Side-chain replacements in a minibinder for a DUF952 protein

The target is a DUF952 domain-containing protein from Oceanospirillales.

Target sequence: MRNLYRIVKADTWKEAKEIGHIPRCGNDERRNRIHLNVHEAVEYVAAKYYVPDEQPLAIEFDTSSFLENIEWLEPTDELPWKQPLVDIPNLPIHAVVAIHQLDPGLVDGKNTYKLRKVTQDTARHS

Starting binder: SDDSPEVRAYLRGTVILAKRVIKRIADPSESKGIIEKINAVLGADSTAAEYRAILAEALKFIDQYR

Modelled complex:
């Protein structure tokens, strides 16, 4: 099973480390499902919803502990990838496998992000 | 809570970006109220605190969609 991604504001990640799970966002609460993203959607979703002041991160999750709780929605015009929705109370921090940067930029006057992934070899050298 | 010209310029730019996000993600009928408030702040001689307040309100509105 592929790992899945959650885009979180830097302040939300600080909170998550303290409380032991990623808190639900307003969209999660309204749908009573936790929203994740496939890797291919990360840069698009970040650019669609986040301003650079929020310093969004791409948190990568191993899904093995909640695999049976994932519902896959079909793509839409607004989000052209299958959409994983997770029926669990909260994303547990123990499922996090990596914290990746989203580097902001401008292309044709539009805010963009470039995903800069951390590798395991890089993380272990220090 | 620094109210310098440099801080105001940064916050104003960030408010403009948040406005663009709102216009991209929300139906105009749903966003009219927050857009009008944002435009009022952008059109006035606003302080850093006023930019911060409208930015927080704009980001809270965006949270409904993400």
């Amino acid at each position: 099973m592929r790992n899945l991604y959650r885009i979180v504001k830097a302040d939300t990640w600080k909170e998550a480390k303290e409380i032991g799970h990623i808190p639900r966002c307003g969209n999660d609460e309204r749908r009573n499902r936790i929203h994740l993203n496939v890797h291919e959607a990360v840069e698009y979703v970040a650019a669609k919803y986040y301003v650079p002041d929020e310093q969004p991160l791409a948190i990568e999750f191993d899904t093995s502990s909640f695999l049976e709780n994932i519902e896959w929605l079909e793509p839409t015009d607004e989000l052209p990838w299958k959409q994983p929705l997770v029926d669990i109370p909260n994303l547990p921090i123990h499922a996090v496998v990596a914290i990746h940067q989203l580097d902001p930029g401008l292309v044709d006057g539009k805010n963009t992000y470039k995903l800069r992934k951390v590798t395991q070899d890089t993380a272990r050298h220090s | 809570s620094d109210d310098s010209p440099e801080v105001r310029a940064y916050l104003r730019g960030t408010v403009i970006l948040a406005k663009r996000v709102i216009k991209r993600i929300a139906d105009p009928s749903e966003s009219k109220g927050i857009i009008e408030k944002i435009n009022a702040v952008l059109g006035a001689d606003s302080t850093a605190a006023e930019y911060r307040a409208i930015l927080a309100e704009a980001l809270k509105f965006i949270d409904q969609y993400r």

All structures and outcomes here are computed rather than measured, so real binding may differ.

What does I62F, in the binder's third helix, do?

Prediction: It is strongly deleterious. Ile62 only grazes the target's Tyr49, and with phenylalanine the binder has no reliable placement. The larger ring may not fit here.

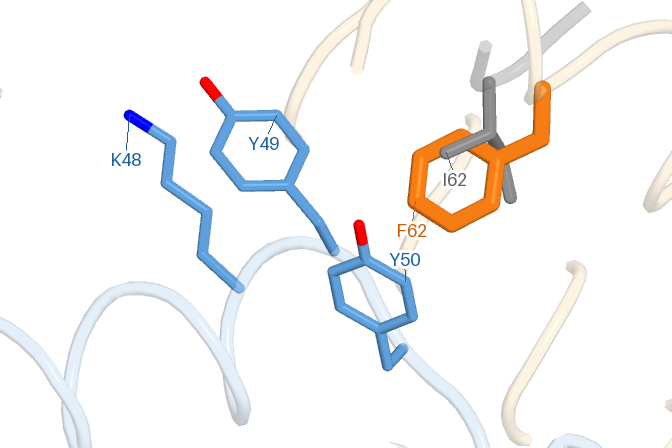
I62F near target Lys48, Tyr49 and Tyr50, with the old side chain gray, the new one orange and target residues blue. Only one of the repeated predictions is pictured each time, with dashes for its possible hydrogen bonds; a bond that most other predictions lack is treated as absent in the text.

How does R66F, at the binder's C-terminal tail, fare?

Prediction: Expected binding is far weaker. Near the target's Lys9, Arg66 forms a salt bridge with Glu54, rests against Tyr49 and Tyr50, and hydrogen-bonds to the Tyr49 backbone. Phenylalanine cannot supply those polar side-chain interactions, and no convincing complex emerges.

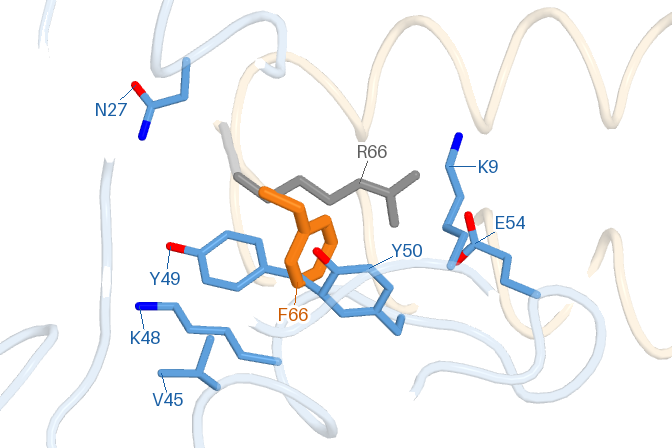
R66F overlaid on the earlier pose, near target Tyr49, Tyr50 and Glu54.

What if R24V, in the first helix, is paired with R66I?

Prediction: Modelled affinity falls steeply. Arg24 hydrogen-bonds to the target's Ala47 backbone and leans on Lys48. Both arginines give way to short, nonpolar side chains and the binding mode becomes uncertain, though neither replacement can be blamed separately.

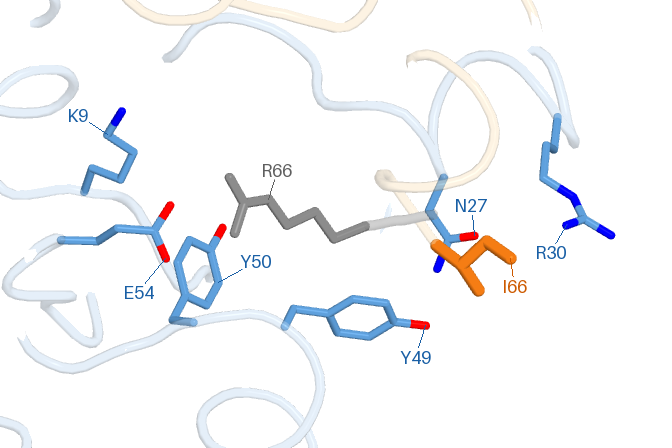
R66I with target Tyr49, Tyr50 and Glu54.

What follows from Y65Q, at the end of the third helix?

Prediction: Computed binding is weaker. Tyr65 brushes the target's Asn27, Arg30 and Tyr49. Gln65 hydrogen-bonds through its backbone to Arg30, and the binder's Arg66 gains a backbone bond to Asn27, so the contacts do not readily explain the decline.

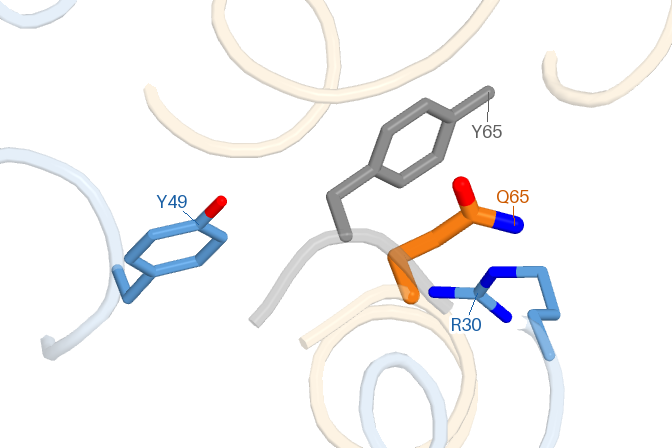
Y65Q beside target Arg30 and Tyr49.

Does R66L alter the picture?

Prediction: It is highly deleterious, leaving no dependable pose. Leucine offers hydrophobic surface but cannot pair with the target's Glu54 as arginine does.

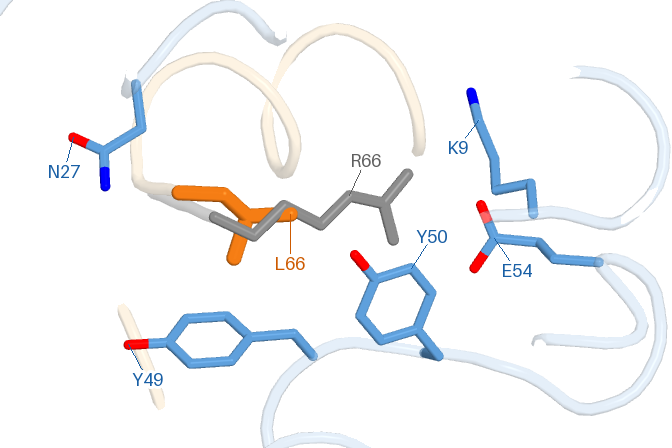
R66L superimposed on the earlier pose, near target Tyr49, Tyr50 and Glu54.

What is the effect of D63Y, in the third helix?

Prediction: Expected affinity drops sharply. Asp63 forms a salt bridge with the target's Lys9, whereas the tyrosine candidate cannot be placed with confidence. Lost charge, added bulk or both could be responsible.

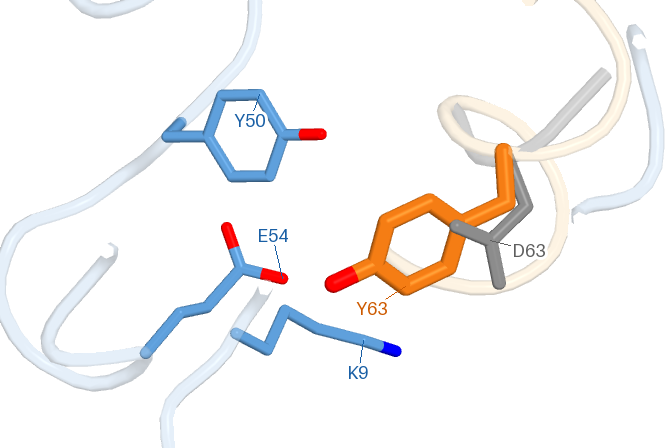
D63Y overlaid on the earlier pose, with target Lys9, Tyr50 and Glu54.

How about L59H, also in the third helix?

Prediction: Modelled binding is much stronger, and this candidate becomes the current lead. Leu59 simply lies against the target's Glu54. Histidine keeps that contact and adds a hydrogen bond to Asp53, so a polar ring seems to suit this acidic patch. Elsewhere, the binder's Ala18 meets the target's Val51, while its Tyr10 loses a hydrogen bond to Asp53.

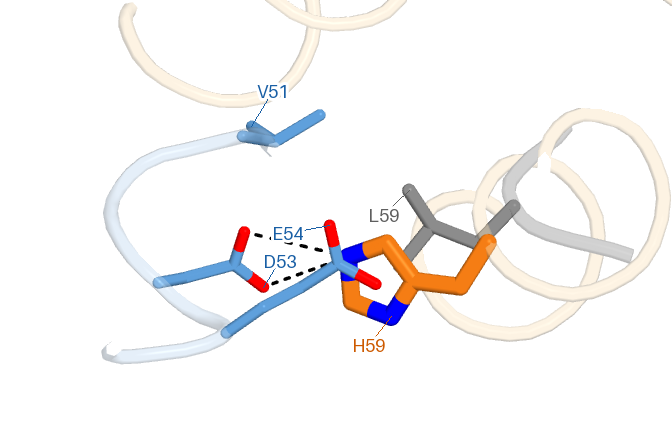
L59H with target Val51, Asp53 and Glu54.

What happens when R66H is added to the current lead?

Prediction: Computed affinity falls a long way. His66 preserves the hydrogen bond to the target's Tyr49 backbone, contacts both Tyr49 and Tyr50, and also touches Cys25. The Glu54 salt bridge is gone, suggesting that arginine's charge and reach matter beyond packing alone.

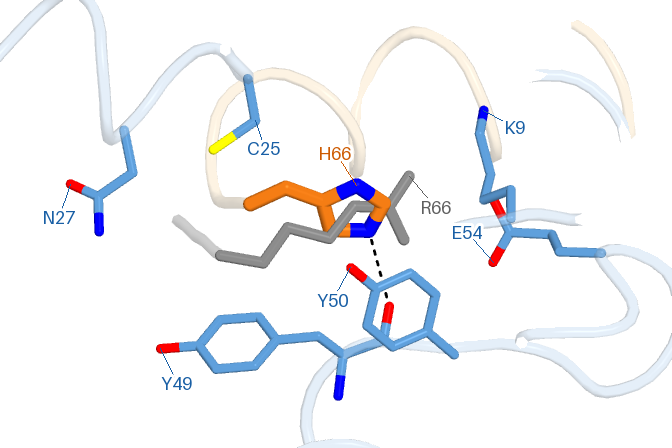
R66H among target Cys25, Tyr49, Tyr50 and Glu54.

What do T14N and R24W, both in the first helix, do together?

Prediction: The pair is beneficial and is carried forward. Thr14 touches the target's Asp53; Asn14 also reaches Val51 and hydrogen-bonds to the Asp53 backbone. Trp24 gives up arginine's hydrogen bonds to the target's Ala47 and Lys48 backbones, but lies against Tyr44 and Lys48 and removes a positive charge near Lys110. The binder's Leu17, Arg20 and Leu55 gain contacts too. Either replacement, or both, may account for the gain.

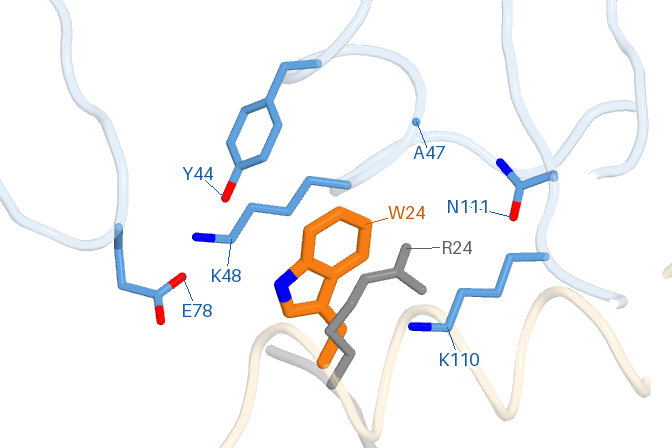
R24W near target Tyr44, Ala47, Lys48 and Lys110.

What comes of combining N14D in the first helix with L55K in the third?

Prediction: Expected binding weakens greatly. Asp14 loses asparagine's contact with the target's Val51 and its hydrogen bond to the Asp53 backbone, and sets a negative charge beside that aspartate. Lys55 adds a salt bridge to Asp53, which leucine only touched, while the binder's Leu17 and Ala18 lose packing. Repulsion at position 14 is a plausible cause, but the two effects are not separated.

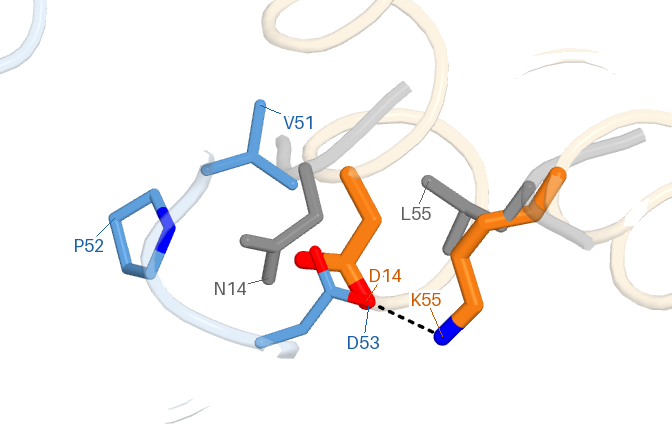
N14D and L55K around target Val51, Pro52 and Asp53.

How does the current lead respond to R66N?

Prediction: The replacement is severely deleterious. Asn66 touches the target's Tyr49 and makes hydrogen bonds with Asn27 and Tyr50, but lacks the Glu54 salt bridge and the bond to the Tyr49 backbone. The binder's Val21 and Tyr65 also lose their packing with Tyr49. Polarity alone apparently cannot stand in for arginine.

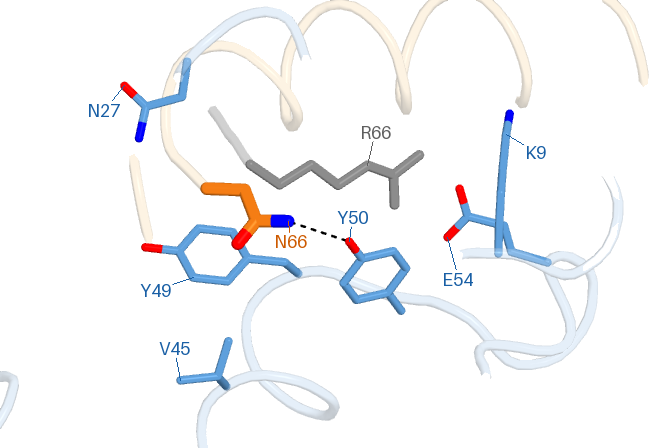
R66N with target Asn27, Tyr49, Tyr50 and Glu54.

What does I62T do?

Prediction: Modelled affinity falls. Ile62 lightly touches the target's Tyr49 and Val51, whereas Thr62 only skims Glu54. Nearby contacts reshuffle, with the binder's Asn14 and Ala18 leaving Val51 and Leu17 meeting it. This position may prefer a nonpolar side chain.

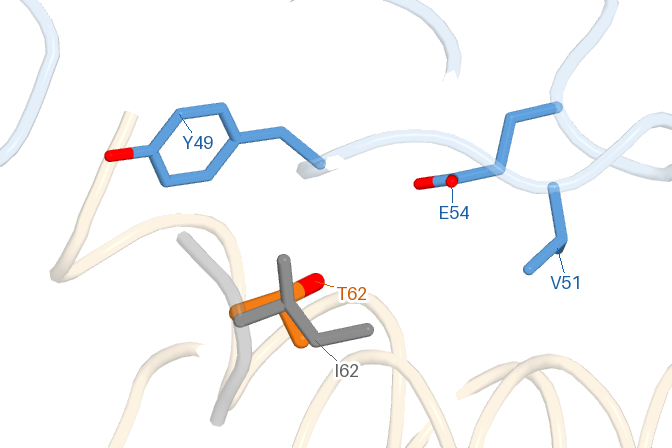
I62T near target Tyr49, Val51 and Glu54.

What does Y65Q do in the current lead?

Prediction: Computed binding is much weaker. Here Tyr65 sits against the target's Tyr49, and glutamine trades that for a backbone hydrogen bond to Arg30. The binder's Asp63 also ends up near the target's like-charged Glu54. Both Y65Q candidates suggest that the aromatic ring is worth more than the new bonds.

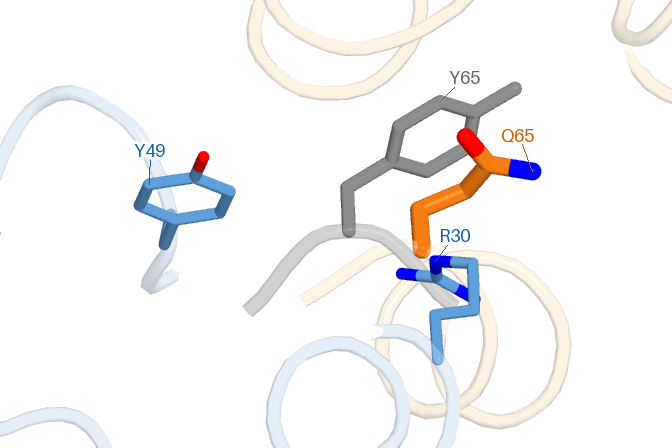
Y65Q with target Arg30 and Tyr49.

How does V21K, in the first helix, turn out?

Prediction: Expected affinity rises, making this the current lead. Val21 contacts the target's Tyr49. Lys21 instead hydrogen-bonds to Asn111 and the backbones of Ala47 and Tyr50, while running alongside Lys48, Tyr50 and Val51. Its long chain probably delivers an amino group to oxygen atoms that valine cannot engage. The binder's His59, Ile62 and Asp63 gain packing, while Ala18 and Arg20 lose some.

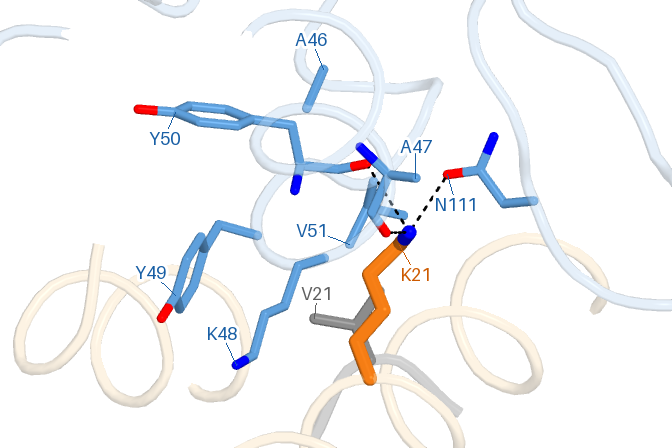
V21K among target Ala47, Lys48, Tyr50, Val51 and Asn111.

What is the result of I62V?

Prediction: It is essentially neutral and is not kept. Valine packs against the target's Tyr49 just as isoleucine does, consistent with a modest hydrophobic group being enough. The binder's Tyr65 gains a backbone hydrogen bond to Tyr49, while His59 loses its bond to Asp53 and its contact with Val51.

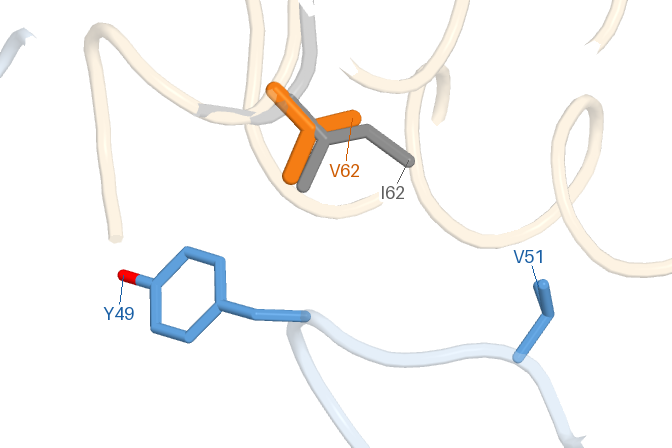
I62V beside target Tyr49 and Val51.

What if Q64L, in the third helix, accompanies R66Y?

Prediction: Modelled binding is far weaker, with no credible pose. Gln64 touches the target's Gly26 and Arg30, and its backbone hydrogen-bonds to Arg30. Losing Arg66 and its Glu54 salt bridge could explain the result by itself, so the effect of Leu64 remains unknown.

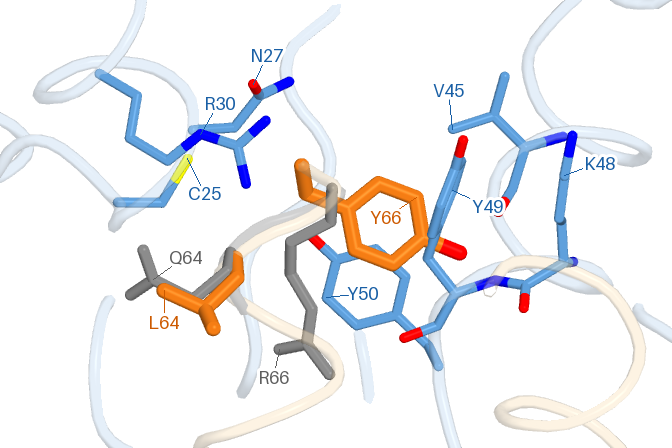
Q64L and R66Y overlaid on the earlier pose, near target Arg30, Tyr49 and Tyr50.

The best design overall carries T14N, V21K, R24W and L59H. Its interface is modelled with confidence, and its predicted binding is much stronger than the starting binder's.

Final binder: SDDSPEVRAYLRGNVILAKRKIKWIADPSESKGIIEKINAVLGADSTAAEYRAILAEAHKFIDQYR

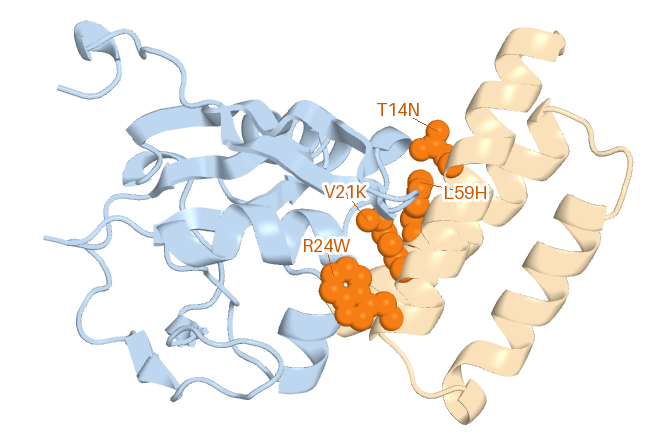
The final complex, with the target pale blue, the binder pale orange and side chains that differ from the start as orange spheres.

What does this target want from a binder?

The predictions favor arginine at binder position 66, pairing with the target's Glu54 and contacting Tyr49 and Tyr50. They also favor histidine at 59, beside the target's Asp53 and Glu54, and lysine at 21, reaching Asn111 and backbone oxygens. Asn14, against the target's Asp53, and Trp24, against its Tyr44 and Lys48, are supported as a pair. Around the target's Tyr49, the preference is for isoleucine or valine at 62 and tyrosine at 65.

The predictions argue against replacing Arg66, and against phenylalanine or threonine at 62, tyrosine in place of Asp63, glutamine at 65, and the Asp14 and Lys55 combination beside the target's Asp53.